# Fitting a minibinder to the pocket of a peptidylprolyl isomerase

The surface this binder covers is a hydrophobic pocket lined with aromatic side chains. One side of its rim is charged, carrying an aspartate, an arginine and a lysine. The other is a loop rich in tyrosine and proline. The target is a peptidylprolyl isomerase from a bilaterian animal, and the binder is a helical miniprotein of 77 residues.

Target sequence: MGVTKETKKPGNGQCPQRGQTVGVHYVGTLTNGQKFDSSRDRNKIFEFGLGMGQVIRGWDEGVAQMSIGEVAVLTCTPDYAYGPQGYPPVIPPNSTLLFEVELIHIK

Starting binder: QKLREEKKKELEKYYELFMKIPPEKGIILQRIKDEFEDLVLENDVDEKEKLKIILKVAKKYMPEEDYEKVKKEVEKQ

Structure prediction before any mutation:
């Protein structure tokens, strides 16, 4: 299955709807533990339109199941991430990606 | 600071130079934007140099195929 969610910290039950703008912090790692990106390192909340194809499919489906304040690890298979080609040099081909995501706000 | 946010608005025309690269890679595109902004907002950088910085940043985070598309757009002005 393309994305799984393991909740680390529960949210308050307010879930976003398709089309809303959500703000998150995230840390992305490869399966070998190597960090490839972090919004926390840049100290900038990342915002995107949920369910709009602005992010990988694993995020559109995984973040839709989160509520405000929740911290969860989304594990995204390649077909729910960047696929057979990846997006080099940042994402290697056929990468399963782990994202520790915190849902900060819904606008 | 408020001035920094106003300068960011002036940069939107440059962001369109790489927003045509399909498909949209949200977090990677945002990382490119963030690094570009850091390089140009902390220095007094003219238009020609901003275009060079876009190419430098794009090369860092994009496959060759996508970088070449950005390069062609920059060359068109």
């Amino acid at each position: 299955m393309g994305v799984t969610k393991e909740t680390k910290k529960p949210g308050n039950g307010q879930c976003p709807q398709r089309g809303q703008t959500v703000g998150v912090h995230y840390v992305g790692t490869l399966t070998n533990g190597q960090k490839f990106d972090s919004s926390r390192d840049r100290n900038k909340i990342f915002e995107f339109g949920l369910g709009m194809g602005q992010v990988i499919r694993g995020w559109d489906e995984g973040v839709a199941q989160m509520s405000i304040g929740e911290v969860a690890v989304l594990t995204c298979t390649p077909d729910y991430a960047y696929g057979p080609q990846g997006y080099p040099p940042v994402i290697p081909p056929n990468s399963t990606l782990l994202f520790e995501v915190e849902l900060i706000h819904i606008k | 600071q408020k001035l920094r946010e106003e300068k960011k608005k002036e940069l939107e025309k440059y962001y369109e130079l790489f927003m045509k690269i399909p498909p949209e890679k949200g977090i990677i595109l945002q990382r490119i934007k963030d690094e570009f902004e850091d390089l140009v907002l902390e220095n007094d950088v003219d238009e020609k140099e901003k275009l060079k910085i876009i190419l430098k940043v794009a090369k860092k985070y994009m496959p060759e195929e996508d970088y070449e598309k950005v390069k062609k757009e920059v060359e068109k002005q």

All structures here are models, and every verdict on binding comes from a computed assessment of the interface, not from an experiment.

In the starting model, the binder's I27, near the beginning of helix 2, reaches into the pocket among target Y26, F46, W59 and F99. Binder K25 and I28 lie against target Y82 and Y87. Further along helix 2, R31 and D34 meet the charged rim, while binder Y61, M62, P63 and D66 cover the target loop from Y87 to V90.

Each variant is built on the reference, meaning the best design so far, and compared with it.

## Around the contact face

The first variant carries L29I, which is predicted to be neutral. Position 29 is in helix 2, and neither leucine nor isoleucine makes a lasting contact with the target. The starting design remains the reference.

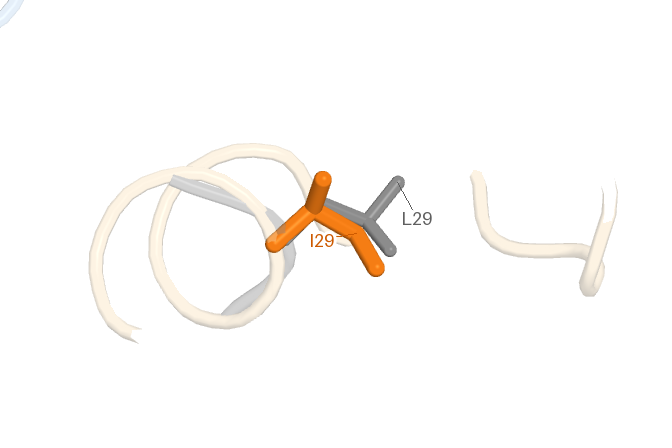
Binder mutation L29I, with the old side chain in gray and the new one in orange; target residues, blue in these close-ups, are too distant to appear here. The close-ups each come from a single predicted structure, whose polar contacts are dashed; some don't hold up in repeat predictions, and the text doesn't count them.

With M19S, V45P and K52E together, the design is predicted to bind better. Positions 19 and 45 are in loops and 52 is in helix 3, all without steady target contacts before or after. Proline may stiffen its loop, and glutamate makes the binder more negative, but the contacts offer no explanation and no single mutation can take the credit. This variant becomes the reference.

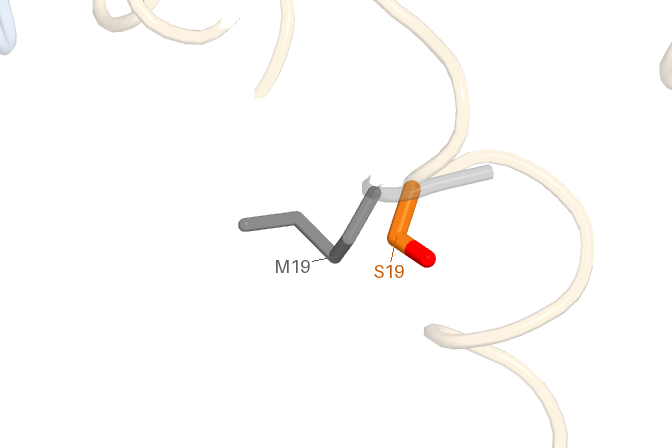
Binder mutation M19S, with no target residue near enough to draw.

K56E follows, and predicted affinity decreases sharply. Neither side chain at this helix 3 position engages the target. One possibility is that a glutamate placed a turn away from the newly acquired E52 unsettles the helix through charge repulsion. The reference keeps K56.

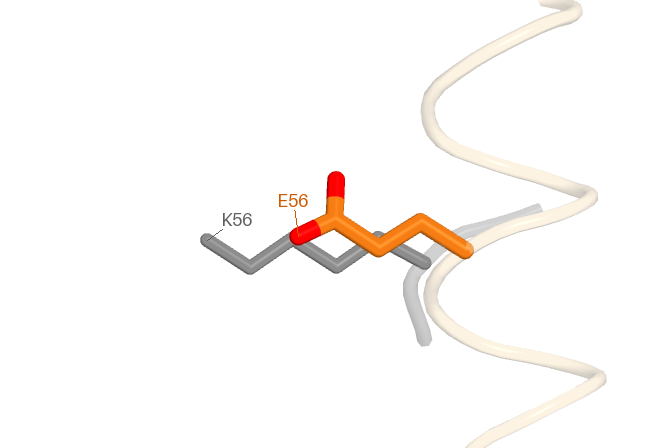
Binder mutation K56E, with no target residue in range.

## The pocket and its rims

The combination of I21F, I27P and I28L is predicted to bind much worse, and the model no longer places the binder reliably. In the reference, loop residue I21 has no steady target contact, but I27 fills the aromatic pocket and I28 rests on target Y82 and Y87. Proline would reach less deeply than isoleucine and constrain the backbone, which makes I27P a natural suspect. The three changes arrive together, however, so the blame cannot be divided. All are discarded.

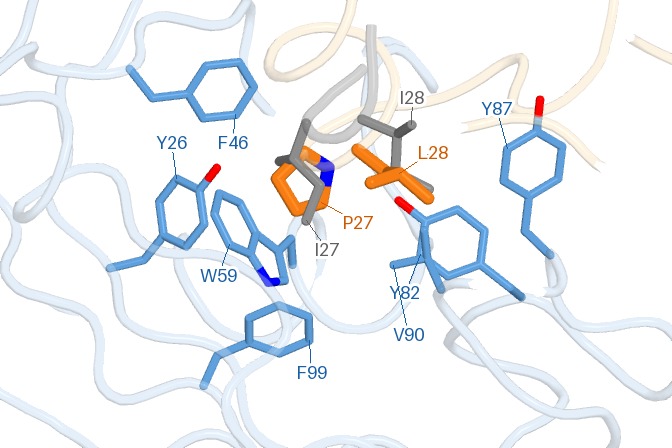
Binder mutations I27P and I28L among target Y26, F46, W59, Y82, Y87, V90 and F99.

Q30D leaves predicted affinity about the same. The glutamine in helix 2 touches target F46, and aspartate keeps that contact while adding salt bridges to target R42 and K44. Meanwhile, target K44 loses its contact with binder D34 and its salt bridge with binder E37. The new carboxylate seems to take over from its neighbors without a net gain, and Q30 stays.

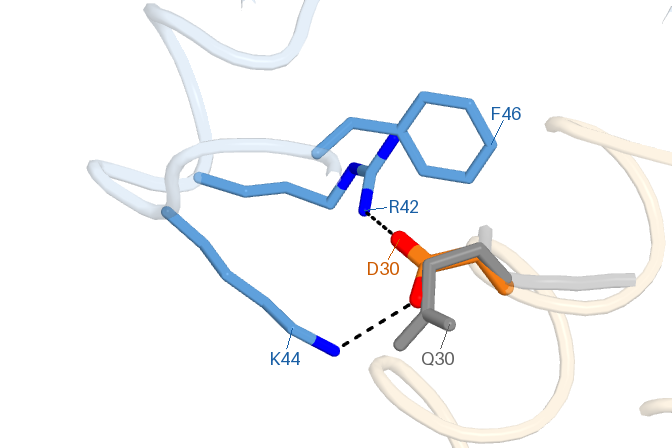
Binder mutation Q30D beside target R42, K44 and F46.

The variant with R31D is predicted to bind far worse. The arginine forms a salt bridge with target D37 and lies along target R42, despite their shared positive charge. With aspartate, the binder's placement becomes uncertain. A short, negative side chain probably forfeits the bridge and repels target D37, a cost that any attraction to R42 does not repay. R31 is retained.

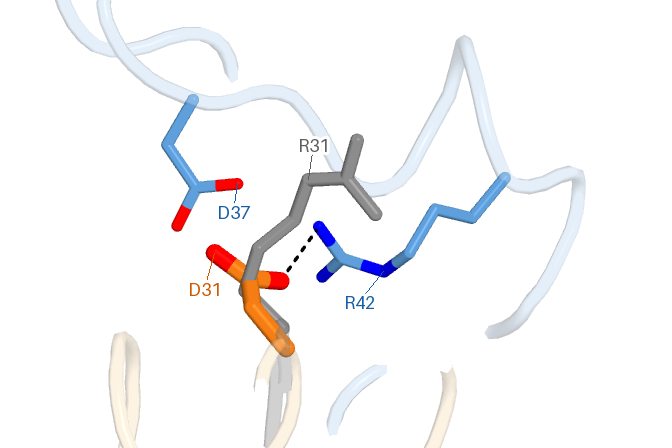
Binder mutation R31D next to target D37 and R42.

K60I is predicted to be deleterious. Both lysine and isoleucine at this helix 3 position only graze target P89, so the added hydrophobicity finds little to cover. In the pocket, binder I27 trades its contact with target F99 for one with V55, though that need not be the cause. The mutation is dropped.

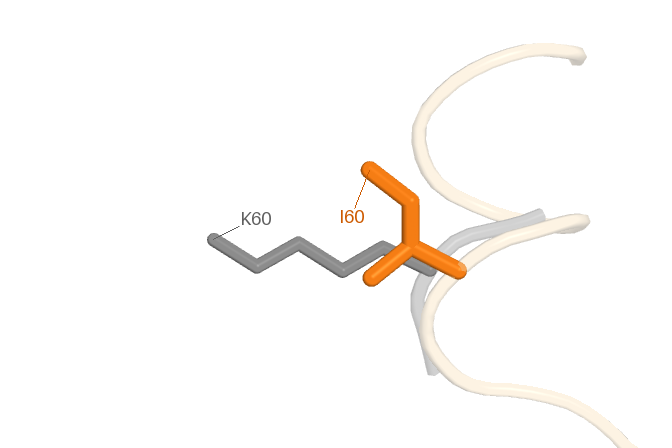
Binder mutation K60I, with no target residue close enough to show.

With Q30V, predicted affinity falls steeply, and the model cannot settle on a bound arrangement. Glutamine and aspartate both maintain the contact with target F46 from here, and both offer a polar tip near the charged rim. Valine has no such tip, and its branching next to the backbone may crowd the site or strain helix 2. The reference is unchanged.

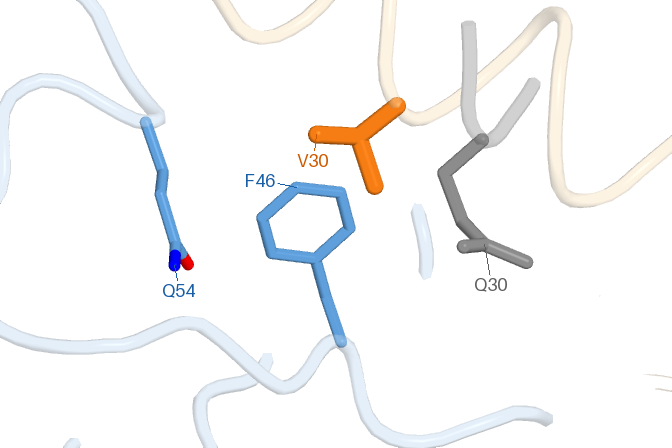
Binder mutation Q30V near target F46 and Q54.

D34E is predicted to be strongly deleterious. In the reference, this helix 2 aspartate sits against target R42 and K44 and forms a salt bridge with R42. Glutamate has the same charge and just one more methylene, yet it yields no dependable model of the complex. This suggests that the carboxylate has to sit at a particular distance from the helix. D34 stays.

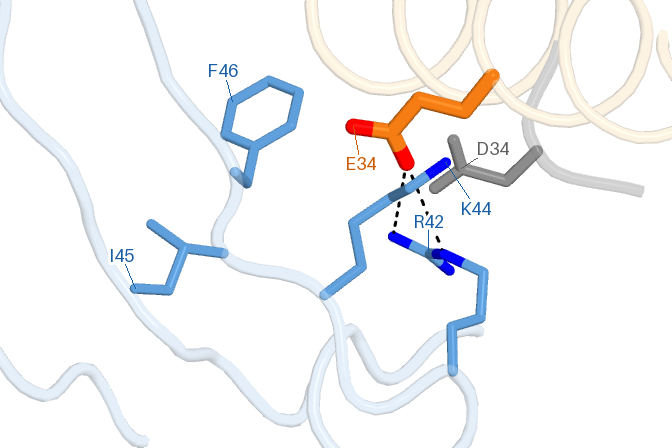
Binder mutation D34E facing target R42, K44, I45 and F46.

K60Y brings a large decrease in predicted affinity. The lysine's slight brush with target P89 gives way to a complex whose geometry is uncertain. So marginal a contact explains little, but with both isoleucine and tyrosine faring worse, the position may benefit from lysine's charge or flexibility. The lysine is kept.

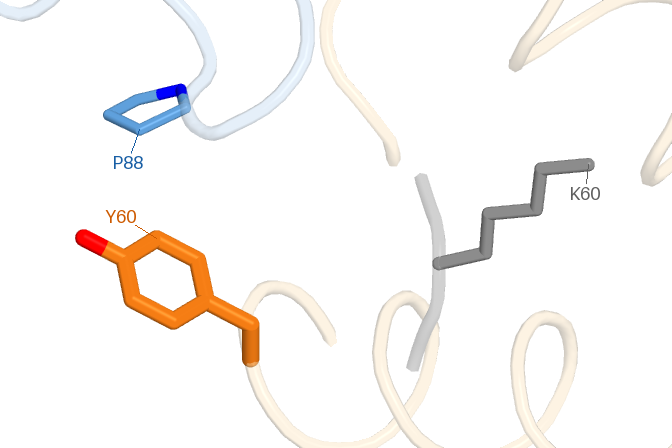
Binder mutation K60Y near target P88, with the variant laid onto the earlier design's pose.

## Helix 2 and the loop leading into it

The variant carrying L39I is predicted to bind better. Neither residue at this helix 2 position has a steady contact with the target. The visible difference is some way off, where the backbone of binder E24 gains a hydrogen bond to the backbone of target G53. A small adjustment within the binder may seat that loop more snugly. L39I joins the reference.

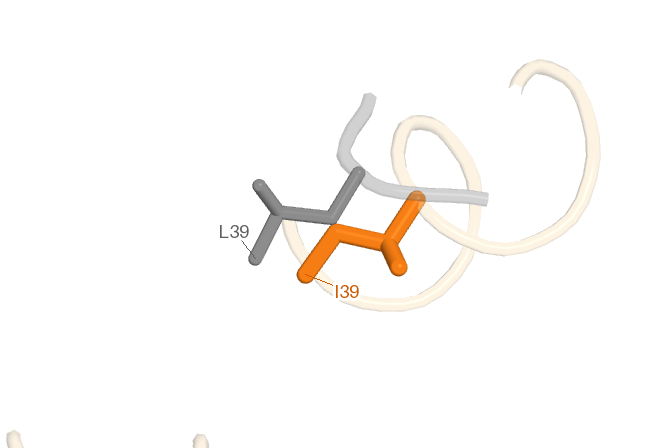
Binder mutation L39I, with no target residue nearby to draw.

L29I, tried on this newer reference, is predicted to be beneficial. The side chain still makes no lasting contact, but binder D34 gains a backbone hydrogen bond with target K44, and I27 shifts from target F99 to V55. That same shift accompanies K60I, so it is a poor guide to the outcome. L29I is carried forward, and its earlier neutral result shows that a mutation's predicted effect can depend on the rest of the sequence.

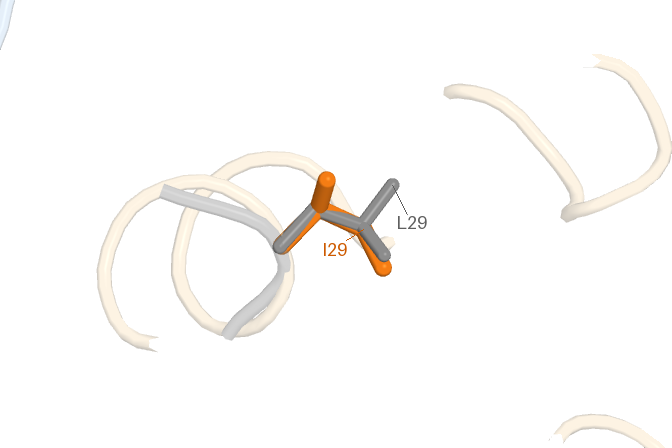
Binder mutation L29I in the newer reference, again with no target residue in range.

Predicted affinity decreases greatly with E24N. In the reference, this loop residue makes backbone-to-backbone hydrogen bonds with target G53 and I56, whereas the variant has no well-defined position on the target. Asparagine could in principle make the same bonds, so the contacts alone do not account for the loss. Its different backbone preferences, or the missing charge, may disturb the loop. E24 remains.

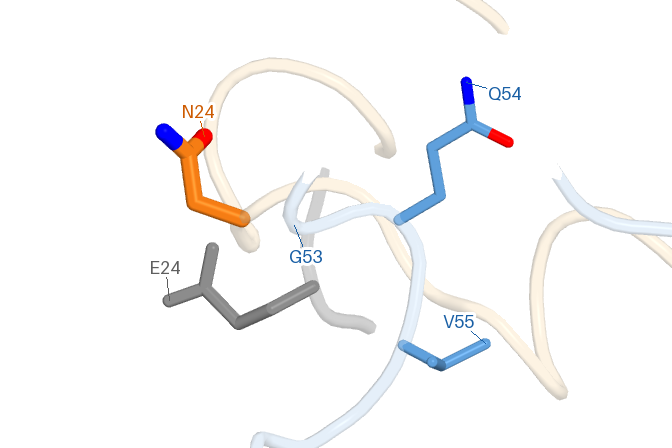
Binder mutation E24N by target G53, Q54 and V55, with the variant laid onto the earlier design's pose.

## The charged rim

R31Q is predicted to bind worse. Glutamine still lies against target D37 and R42, but lacks the arginine's salt bridge to D37 and its hydrogen bond to the backbone of target F36. Binder D34 also exchanges its backbone hydrogen bond with target K44 for a salt bridge, and I27 returns from target V55 to F99. Position 31 now shows a consistent order: positive arginine does best, neutral glutamine worse and negative aspartate far worse. Pairing with target D37 probably underlies it, and the arginine stays.

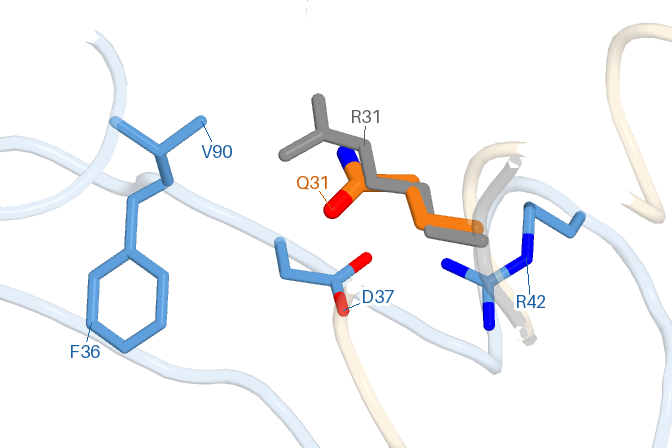
Binder mutation R31Q with target F36, D37, R42 and V90.

Combining R31Q with E37D and D66G is predicted to be highly deleterious, leaving the binder's placement in doubt. In the reference, binder E37 in helix 2 only skims target K44, while D66 in helix 4 touches target Y87 and hydrogen-bonds to it. R31Q alone costs less, so one or both additions likely contribute. Glycine would remove the side chain that meets Y87 and could loosen the helix, but this variant does not isolate that effect. None of the three is kept.

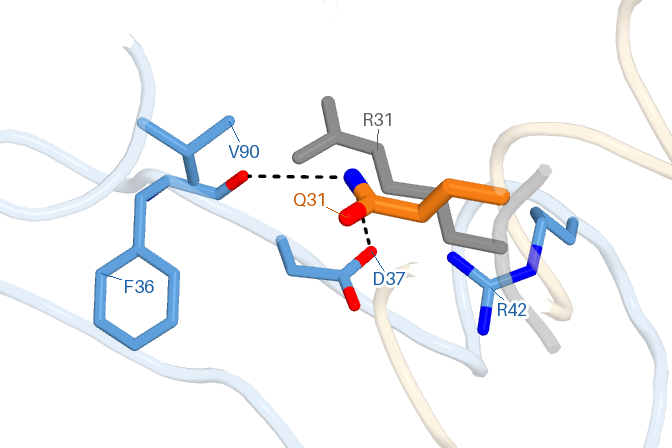
Binder mutation R31Q from the triple variant, with target F36, D37, R42 and V90.

## The tyrosine and proline loop

M62L makes no appreciable difference to predicted affinity. The methionine, in the loop after helix 3, rests against the ring of target Y87, and leucine does the same with a nonpolar side chain of similar size. Binder I27 again swaps target V55 for F99. The reference keeps M62.

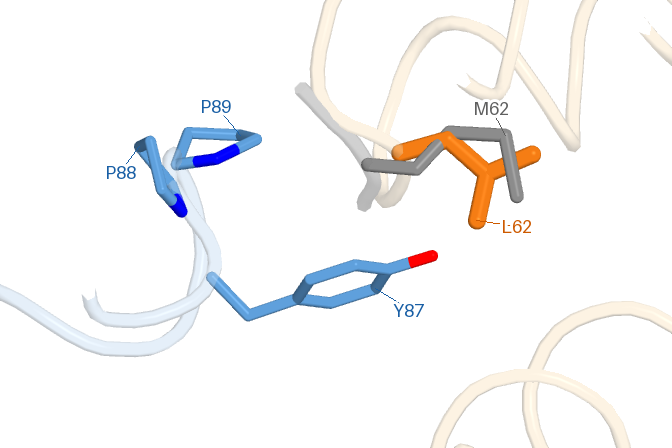
Binder mutation M62L beside target Y87, P88 and P89.

With M62R, the design is predicted to bind much worse. The model loses its clear picture of the complex, including the contact with target Y87. Arginine is longer than methionine and charged, and it probably fits poorly in a spot that suits methionine and leucine. It is not adopted.

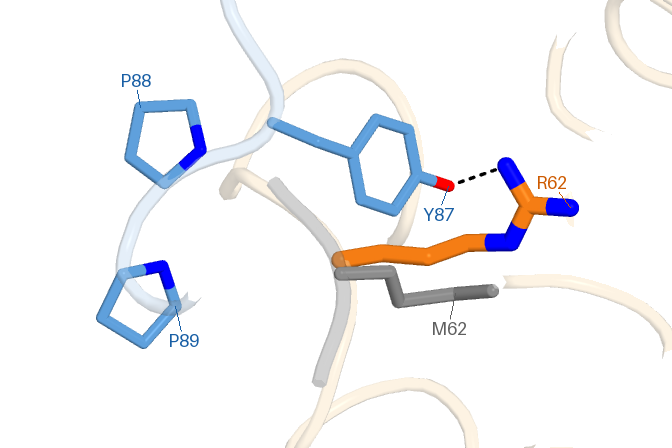
Binder mutation M62R beside target Y87, P88 and P89.

For M62Y, predicted affinity drops substantially, again without a trustworthy bound arrangement. Stacking a ring against target Y87 might look attractive, but tyrosine is bulky, rigid and polar at its tip. The substitutions at this position together suggest a space suited to a medium-sized, nonaromatic hydrophobic residue. Methionine stays.

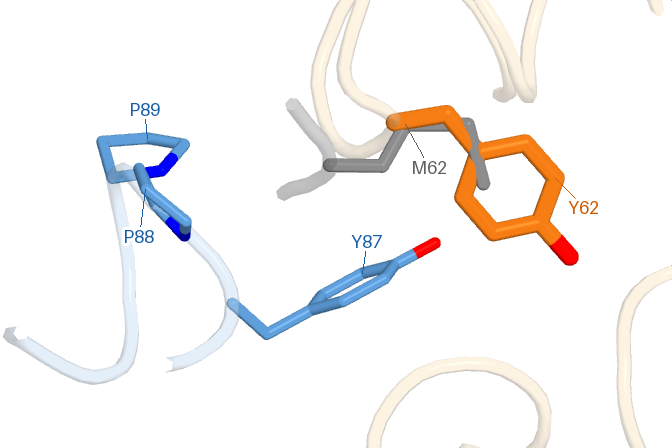
Binder mutation M62Y beside target Y87, P88 and P89.

## What this surface asks of a binder

The best design carries M19S, L29I, L39I, V45P and K52E. It is predicted to bind far better than the starting design, and its interface is modelled with confidence.

Final binder: QKLREEKKKELEKYYELFSKIPPEKGIIIQRIKDEFEDIVLENDPDEKEKLEIILKVAKKYMPEEDYEKVKKEVEKQ

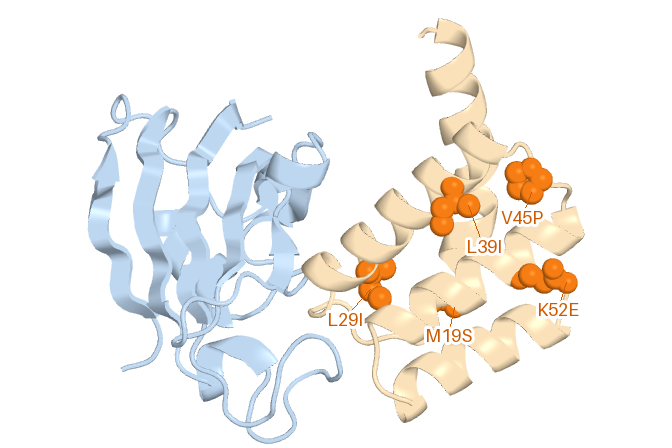
The final complex, with the target in pale blue, the binder in pale orange and the side chains that differ from the start as orange spheres.

None of the retained mutations makes a steady contact with the target. The predictions favor preserving the contact residues and tuning the scaffold around them, although K56E shows that changes away from the interface can also be costly.

At the center, the favored design places binder I27 among target Y26, F46, V55 and W59, with K25 and I28 against target Y82 and Y87. The two isoleucines are changed only as part of a group, so their individual requirements remain open. Binder E24 and G26 secure the pocket's edge through backbone hydrogen bonds to target G53, I56 and Q54, and asparagine is a poor substitute at 24.

On the charged rim, the predictions favor arginine at binder position 31 for target D37 and F36, and a short aspartate at 34 for target R42 and K44, with binder D38 also pairing with K44. Position 30, beside target F46, accepts polar glutamine or aspartate. The changes to avoid are valine at 30, loss of the positive charge at 31 and a longer acid at 34.

Along the opposite loop, binder Y61, P63 and D66 cover target V90, P88 and Y87. Here the predictions favor methionine or leucine at 62 over arginine or tyrosine, and lysine at the peripheral position 60 over isoleucine or tyrosine.